Interviewer: The target is the RNA polymerase sigma-70 region 4 domain-containing protein from Lentilactobacillus senioris DSM 24302 = JCM 17472.

Target sequence: MVFNAKKYIESILHDYPYCDQYINDRVKNMVQEAAEESLRNSNKDLTEKQIKEALYDGYKDPTIKDPKIWALKRDNNLAGLQDNQDVINACLAELNEHDLKIIAAVFFSDYRTATEAAEHLHVSGAKVSRVANKFIKAVAKRKGFEL

Starting binder sequence: QEPKEISQEEAQELKNLVNKAVSEGKVSTEEEIEAFIKELLKEHGGIPDIRNVVKVRIEYVMHSQ

Folding the sequences together gives this model.
């Protein structure tokens, strides 16, 4: 199996608009699990069903405190999503508005192809490809890949 | 300790303020717009970090008239 860095960078760019949602969902799940464990440890007689019913939306439970927050910081999946977000944000911050609009249209919008994005923006496909490829290389470089 | 990331709804609200400022002629260049975004973020969270600035800029370029 051959790793394709370009395809990897393209995939994380397409995922970028959903990263906040993915991160939030991961955090909620981890907080819910911590609340359930805390209740289980305090009330050994409860069944799993009783625990889940008592802690509907346990991520809002004020009894979940700071001891679990550093576990969130050590979670590899969460750290990976956050790192991708940070790298992409740093690259996006360097773009002018015209190039930013192209990148957002190509990777962050409902348009599924660069051709479709180019037609909507009234920009040549060559321009879109040049901007997109330059941006992919910039993200790849920050992630430690040479394209 | 936790960085304050604005929500998508907050980013859209700030983008609307940017649009209004541009339409009223208060800001015009990309540099002025970015500076204005940073000022708006200070009013909301005190720290105009890269993440929040980019979030508002994307809303502005994609959804501005």
């Amino acid at each position: 199996m051959v790793f394709n860095a370009k395809k990897y960078i393209e995939s994380i760019l397409h995922d970028y608009p959903y990263c906040d949602q993915y991160i939030n969902d991961r955090v909620k799940n981890m907080v819910q699990e911590a609340a359930e464990e805390s209740l289980r440890n305090s009330n050994k007689d409860l069944t799993e069903k009783q625990i889940k019913e008592a802690l509907y939306d346990g991520y809002k439970d004020p009894t979940i405190k700071d001891p679990k927050i550093w576990a969130l910081k050590r979670d590899n999946n969460l750290a990976g999503l956050q790192d991708n977000q940070d790298v992409i944000n740093a690259c996006l911050a360097e773009l002018n508005e015209h190039d930013l609009k192209i990148i957002a249209a190509v990777f962050f919008s409902d348009y599924r192809t660069a051709t479709e994005a180019a037609e909507h923006l009234h920009v040549s496909g060559a321009k879109v490809s040049r901007v997109a490829n330059k941006f992919i290389k910039a993200v790849a470089k920050r992630k430690g890949f040479e394209l | 300790q936790e960085p304050k990331e604005i929500s998508q709804e907050e980013a859209q609200e700030l983008k609307n303020l940017v649009n209004k400022a541009v339409s009223e002629g208060k800001v015009s260049t990309e540099e002025e717009i970015e500076a204005f975004i940073k000022e708006l973020l200070k009013e909301h969270g005190g720290i105009p970090d890269i993440r929040n600035v980019v979030k508002v800029r994307i809303e502005y370029v994609m959804h501005s008239q």

Designer: Every structure and outcome here is a computed prediction, unverified by measurement.

Interviewer: In the first round, does p.Glu30Arg/p.Arg51Ser/p.Lys55Leu bring stronger predicted binding than the starting design, our baseline?

Designer: No, predicted binding weakens sharply. In the baseline, binder Glu30 on helix 2 rests against target Asn96 and Glu97, hydrogen-bonding to the latter's backbone. On binder helix 3, Arg51 grazes target Asn89 and Lys55 forms a salt bridge with target Asp20. Leucine cannot make that bridge, but the variant has no reliable placement, so the cause stays open.

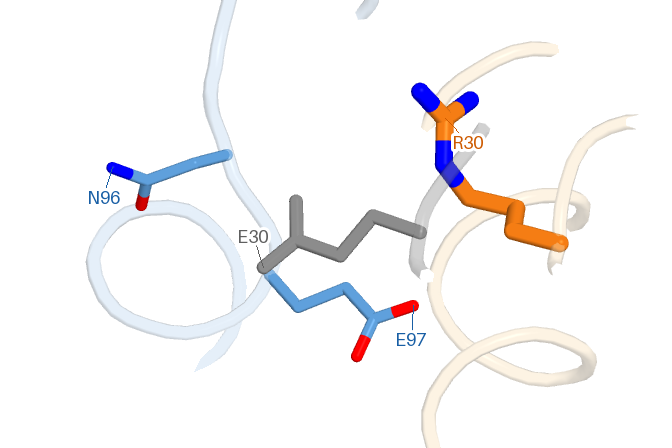
Binder p.Glu30Arg, overlaid on the earlier pose near Asn96 and Glu97, with the old side chain gray, the new orange and target residues blue. The close-ups each come from a single predicted structure, whose polar contacts are dashed; the discussion ignores those that don't recur across predictions.

Interviewer: Your verdict on p.Arg57Pro/p.Met62Gln: tighter, looser or the same?

Designer: Much looser, the model predicts, with no convincing bound arrangement. Binder Arg57 normally hydrogen-bonds to the backbone of target Leu95 and leans on Leu100, while binder Met62 touches target Ala104. Proline gives up that hydrogen bond and may disrupt helix 3, and glutamine makes a nonpolar contact polar.

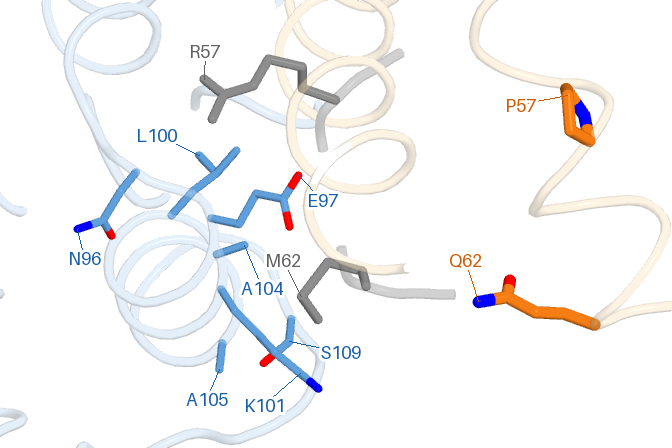
Binder p.Arg57Pro/p.Met62Gln, overlaid on the earlier pose near target Glu97, Leu100 and Ala104.

Interviewer: Does p.Gln1Ala/p.Val54Leu weaken the interaction?

Designer: Yes, it is predicted to weaken greatly. Binder position 1 stays clear of the target either way. On helix 3, Val54 fits against target Leu92 and Ala93, whereas leucine meets Asn89 and Leu92. Binder Ile50 loses target Asn89, and binder Ile58 trades target Leu100 for Tyr16. I infer that the larger side chain unsettles its neighbours.

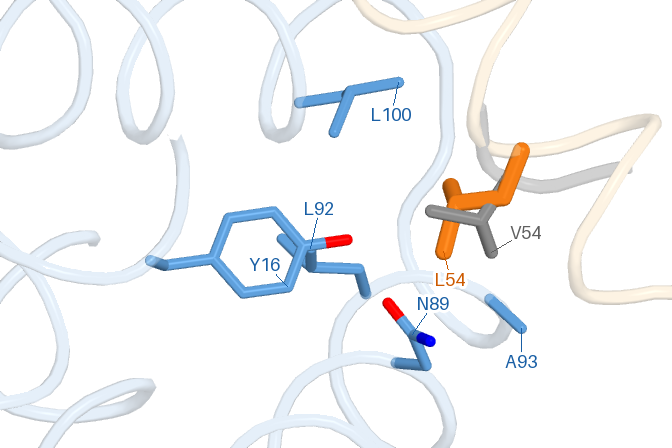
Binder p.Val54Leu among target Tyr16, Asn89, Leu92, Ala93 and Leu100.

Interviewer: Briefly, p.Glu2Lys/p.Glu30Ala/p.Ile58Met and binding?

Designer: Badly impaired, by prediction, and the docking becomes uncertain. Binder Glu2, in the opening loop, only brushes target Ile69. Alanine at binder position 30 cannot keep the side-chain hydrogen bond. Binder Ile58 sits against target Leu100 and Phe108, a greasy patch that flexible methionine may fit less well. The effects can't be separated.

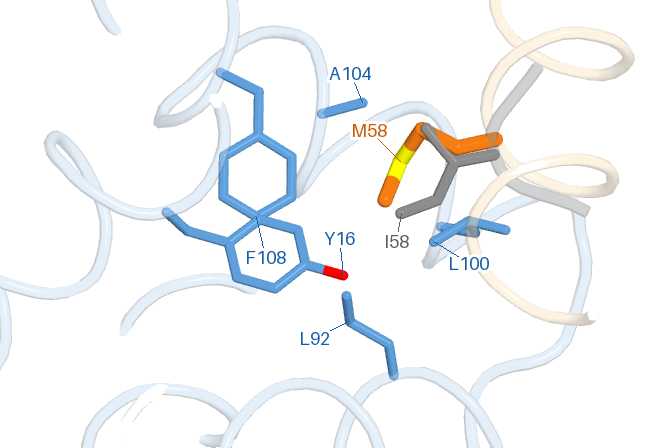
Binder p.Ile58Met near target Leu92, Leu100 and Phe108.

Interviewer: Is p.Lys55Leu/p.Arg57Pro an upgrade over the baseline?

Designer: No, it's a steep predicted downgrade, with no dependable complex. The binder loses the side chains that bridge to target Asp20 and bond to the backbone of target Leu95. Proline within helix 3 is again a plausible culprit, though both swaps have only appeared in combinations.

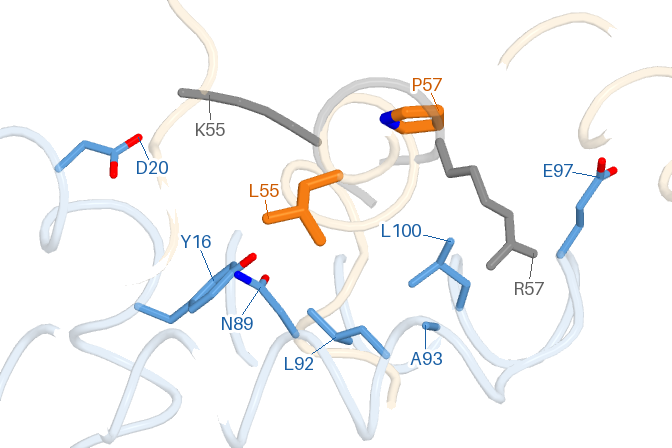
Binder p.Lys55Leu/p.Arg57Pro, overlaid on the earlier pose near target Asp20, Glu97 and Leu100.

Interviewer: Does p.Ile50Asn/p.Met62Ile strengthen binding?

Designer: No, modelled binding falls a long way, and the binder's position is unresolved. Its Ile50 and Met62 lie toward opposite ends of helix 3, against target Asn89 and Ala104 respectively. Asparagine offers less nonpolar surface, and branched isoleucine lacks methionine's reach, so either end might loosen.

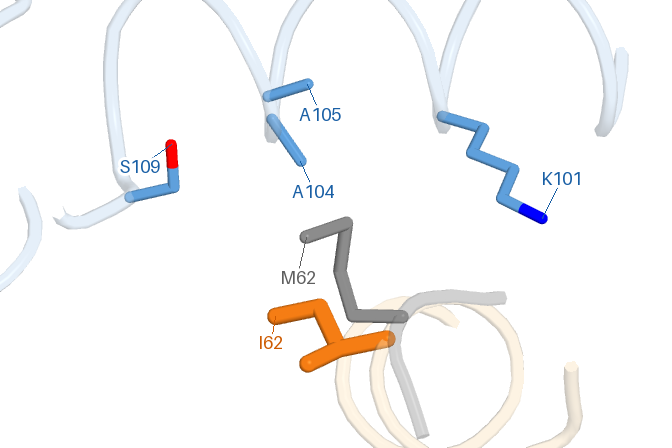
Binder p.Met62Ile, overlaid on the earlier pose near target Lys101, Ala104 and Ala105.

Interviewer: What's the verdict on p.Gln1Tyr/p.Arg51Gln?

Designer: Looser in the prediction. Binder Tyr1 reaches target Val27, where glutamine had no lasting partner, and binder Glu5 settles against target Asp20. Binder Gln51 skims target Gln85 as well as the Asn89 that arginine grazed. Losing a positive charge near an acidic spot might matter, but the contacts give no clear explanation.

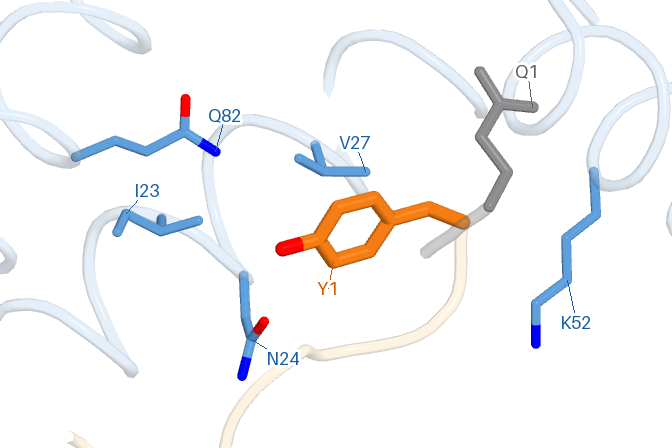
Binder p.Gln1Tyr near target Ile23, Asn24 and Val27, with the old binder overlaid on the new pose.

Interviewer: Does p.Glu5Tyr/p.Lys55His weaken the interaction?

Designer: No, the predicted interaction is essentially unaffected, and the baseline stays. Neither new residue holds on to the target. The binder loses Lys55's salt bridge to target Asp20, but also sheds Glu5's negative charge nearby, and its Arg51 takes over the bridge. Those changes may offset each other.

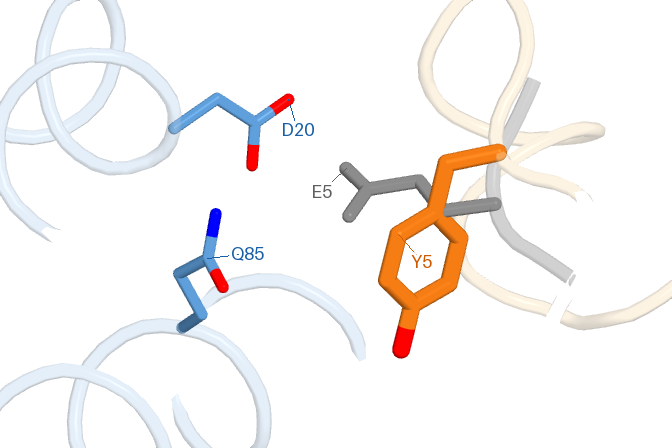
Binder p.Glu5Tyr with target Asp20 and Gln85.

Interviewer: In short, what does p.Glu5Leu/p.Arg57Ala/p.Met62Leu do to binding?

Designer: It severely impairs predicted binding, leaving no trustworthy pose. Binder Leu5 removes a like charge near target Asp20, and Leu62 keeps a nonpolar side chain where methionine met target Ala104. Ala57 suits a helix but cannot reach the backbone of target Leu95. That suggests the binder's arginine matters in itself, though it isn't isolated.

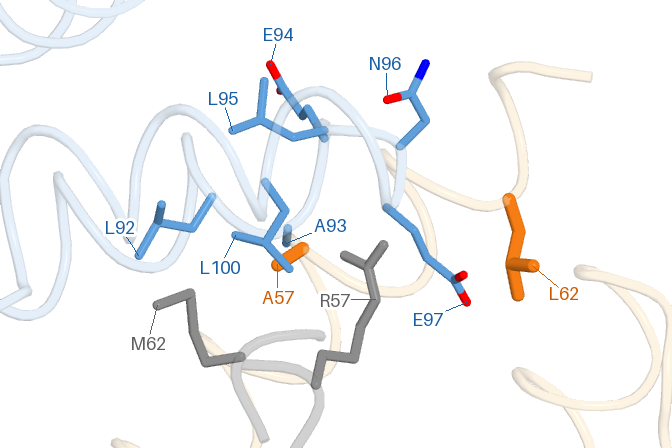
Binder p.Arg57Ala/p.Met62Leu, overlaid on the earlier pose near target Leu95, Glu97 and Leu100.

Interviewer: Is p.Glu5Met/p.Ile50Leu/p.Tyr60Phe an upgrade?

Designer: No, it's a major computed downgrade, and no bound arrangement stands out. Binder Met5 removes the acid near target Asp20, Leu50 changes the branching beside target Asn89, and Phe60 drops the hydroxyl from the helix 3 tyrosine lying against target Glu97. These look mild, and the old contacts don't explain so large a loss.

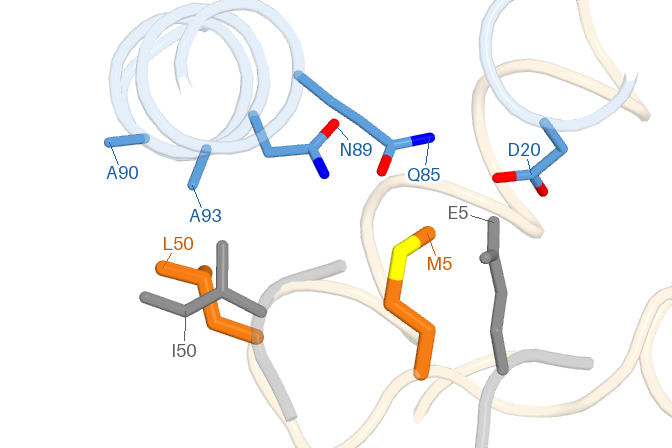
Binder p.Glu5Met/p.Ile50Leu with target Asp20, Asn89 and Ala93.

Interviewer: Does p.Glu30Lys/p.Ile33Val give stronger binding than the baseline?

Designer: Yes, stronger binding is predicted, and this becomes the baseline. Binder Lys30 leaves target Asn96 and Glu97 to hydrogen-bond with the backbone of Ala93 and rest on Leu95. Also on helix 2, Val33 grazes target Glu97 just as isoleucine did, while binder Glu5 now touches target Asp20. Relief of repulsion from target Glu97 could help, but neither swap can claim the gain alone.

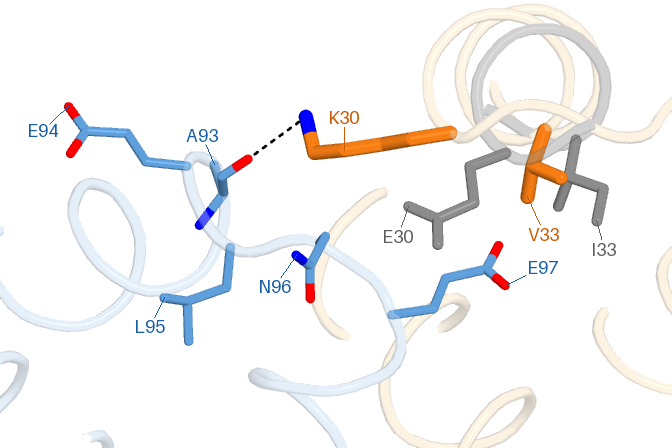
Binder p.Glu30Lys/p.Ile33Val near target Ala93, Leu95 and Glu97.

Interviewer: Tighter, looser or the same with p.Lys4Arg/p.Ile50Arg/p.Gln65Pro?

Designer: Far looser, as modelled. Binder loop positions 4 and 65 have no lasting hold on the target before or after. Binder Ile50 touches target Asn89 and Ala93 in this baseline, and arginine adds Ala90. Despite that wider reach, a long charged side chain may be a poor match for a surface of small, uncharged residues.

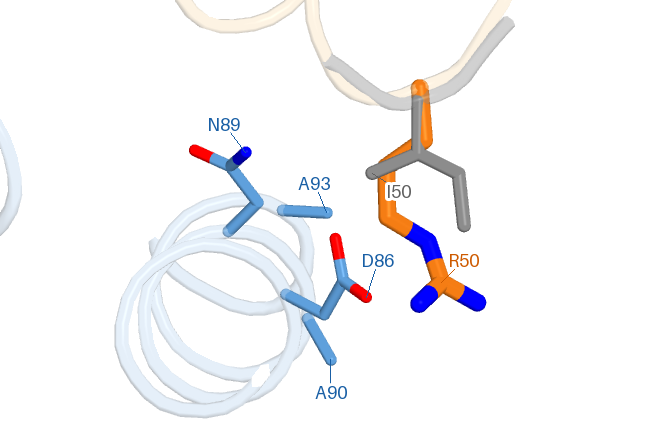
Binder p.Ile50Arg near target Asn89, Ala90 and Ala93.

Interviewer: Does p.Gln12Gly/p.Lys30Glu/p.Phe36Tyr weaken the interaction?

Designer: No, the predicted interaction tightens, and all three swaps enter the baseline alongside Val33. Binder Glu30 gives up lysine's contacts with target Ala93 and Leu95, returning to Asn96 and Glu97 with its backbone hydrogen bond. Gly12 on helix 1 and Tyr36 on helix 2 stay off the target, like their predecessors, so the contacts don't explain the gain. Opposite charges at binder position 30 have now both featured in improvements, which argues against a simple charge rule.

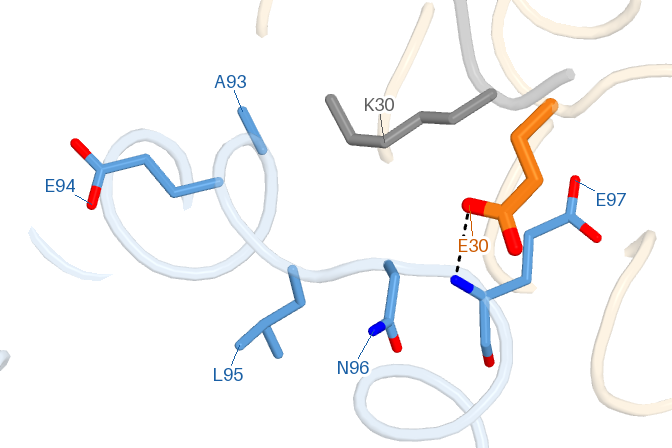
Binder p.Lys30Glu near target Leu95, Asn96 and Glu97.

Interviewer: Briefly, how does p.Glu5Pro/p.Glu31Ala/p.Ile50Arg affect binding?

Designer: It's expected to impair it heavily. Binder Pro5 keeps the contact with target Asp20 without the like charge, and helix 2 position 31 remains out of contact. Binder Arg51 also moves away from target Lys68, another like charge. Yet Arg50 again spreads from target Asn89 onto Ala90 and Ala93, and its recurrence with different companions makes it the main suspect.

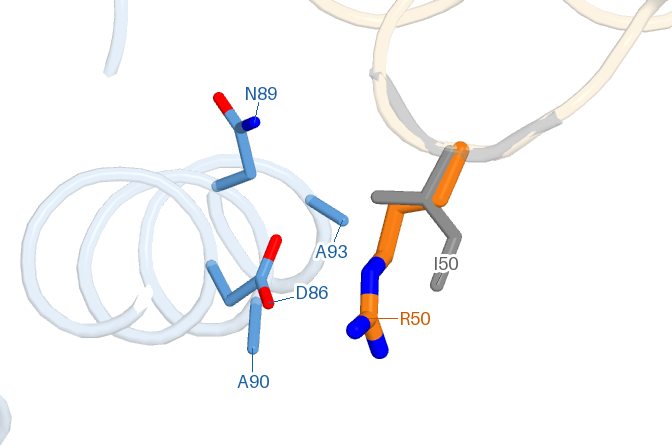
Binder p.Ile50Arg beside target Asp86, Asn89, Ala90 and Ala93.

Interviewer: Would p.Glu2Phe/p.Glu5Asp/p.Val61Tyr be an upgrade?

Designer: No, it's a large predicted downgrade, without a credible placement. In this baseline binder Glu2 forms a salt bridge with target Lys68, which phenylalanine cannot do. Binder Asp5 retains the negative charge that sat near target Asp20. On helix 3, Val61 nestles among target Glu97, Leu100 and Lys101, where tyrosine may be too bulky.

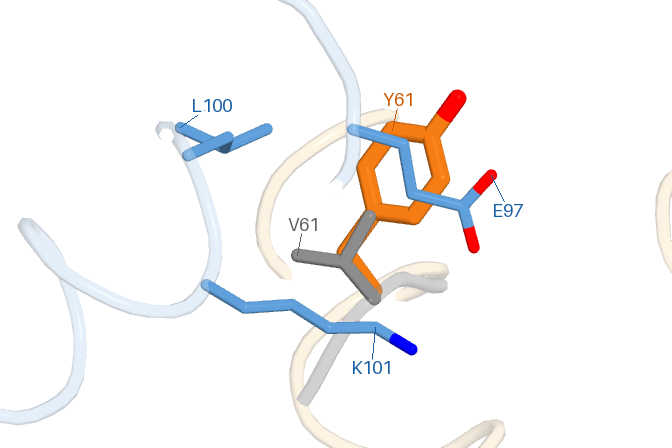
Binder p.Val61Tyr with target Glu97, Leu100 and Lys101.

Interviewer: Does p.Ile50Arg/p.Gln65Pro make binding stronger?

Designer: No, computed binding drops steeply, and this time the complex is ill-defined. The binder's terminal Gln65 has no regular target partner, while its Ile50 lies against target Asn89. Arginine there also fared badly without Pro65, so I infer that it is the likelier cause.

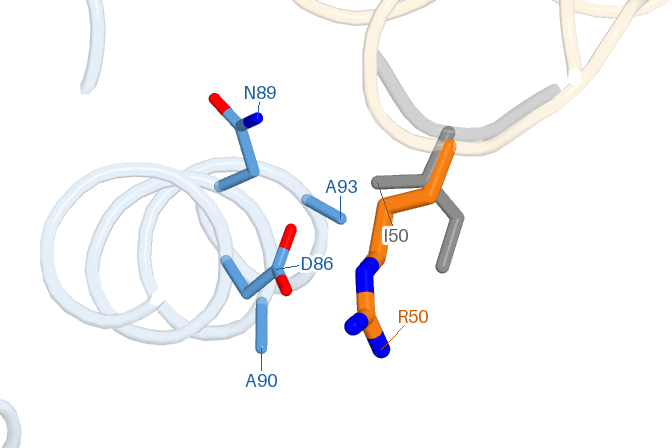
Binder p.Ile50Arg with target Asp86, Asn89, Ala90 and Ala93.

Interviewer: Your call on p.Glu2Lys/p.Tyr60Lys/p.Val61Glu?

Designer: Much looser by prediction, with no settled docking. Binder Lys2 puts a positive charge where glutamate paired with target Lys68. Lys60 removes the ring resting on target Glu97, and Glu61 brings a charge to valine's snug site by target Leu100 and Glu97. Repulsion and lost packing could both contribute.

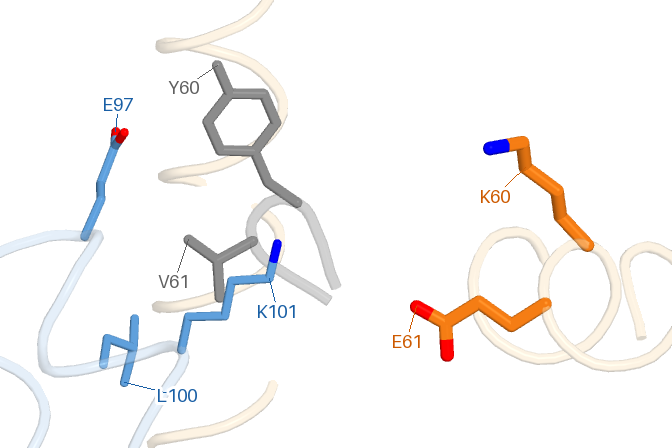
Binder p.Tyr60Lys/p.Val61Glu, overlaid on the earlier pose near target Glu97, Leu100 and Lys101.

Interviewer: Does p.Glu34Leu/p.Met62Glu weaken the interaction?

Designer: Yes, the model has it weakening substantially. Binder position 34, on helix 2, stays off the target. Binder Met62 spans target Lys101, Ala104 and Ala105 in this baseline, but glutamate keeps only Ala104. The binder also changes position, and its Ile50 leaves target Asn89. A carboxylate probably suits those alanines poorly, even with a lysine nearby.

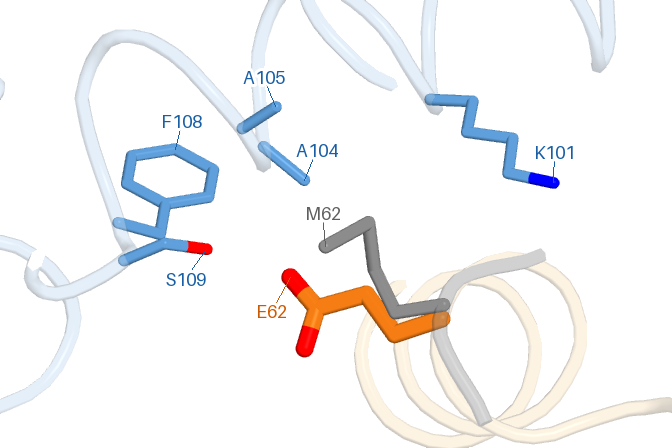
Binder p.Met62Glu near target Lys101, Ala104 and Ala105.

Interviewer: Which design comes out best overall?

Designer: The starting binder with p.Gln12Gly/p.Ile33Val/p.Phe36Tyr, and Glu30 restored. It is predicted to bind better than the start, with a confidently modelled interface.

Final sequence: QEPKEISQEEAGELKNLVNKAVSEGKVSTEEEVEAYIKELLKEHGGIPDIRNVVKVRIEYVMHSQ

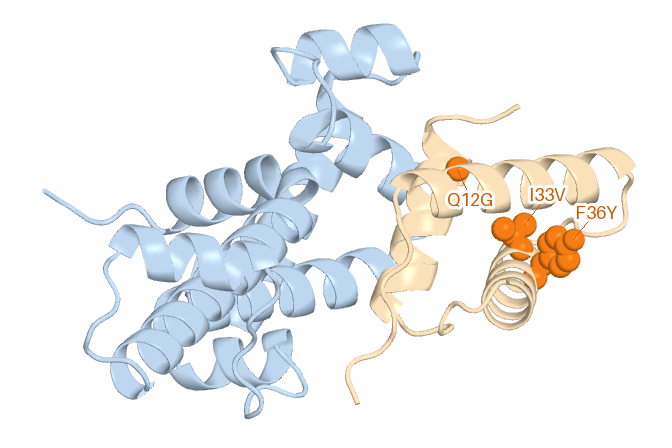
The whole final complex, with the target pale blue, the binder pale orange and side chains that differ from the start as orange spheres.

Interviewer: What does this target want from a binder?

Designer: The predictions favor an intact helix 3 with closely fitting nonpolar side chains. That means binder Ile50 against target Asn89, Val54 against Leu92 and Ala93, Ile58 against Leu100 and Phe108, Val61 among Glu97, Leu100 and Lys101, and Met62 across Lys101, Ala104 and Ala105. They also favor binder Arg57 bonding to the backbone of target Leu95, and binder Tyr60 beside target Glu97.

The edges look more flexible. Binder position 30 accommodates glutamate or lysine, each reaching the target backbone. Target Asp20 can pair with binder Lys55 or Arg51, and the best design pairs binder Glu2 with target Lys68.

The predictions argue against proline within helix 3, extra bulk at binder positions 54 and 61, and charges at 50, 61 and 62. Since every swap came in combination, these are inferences, with the case against Arg50 the best supported.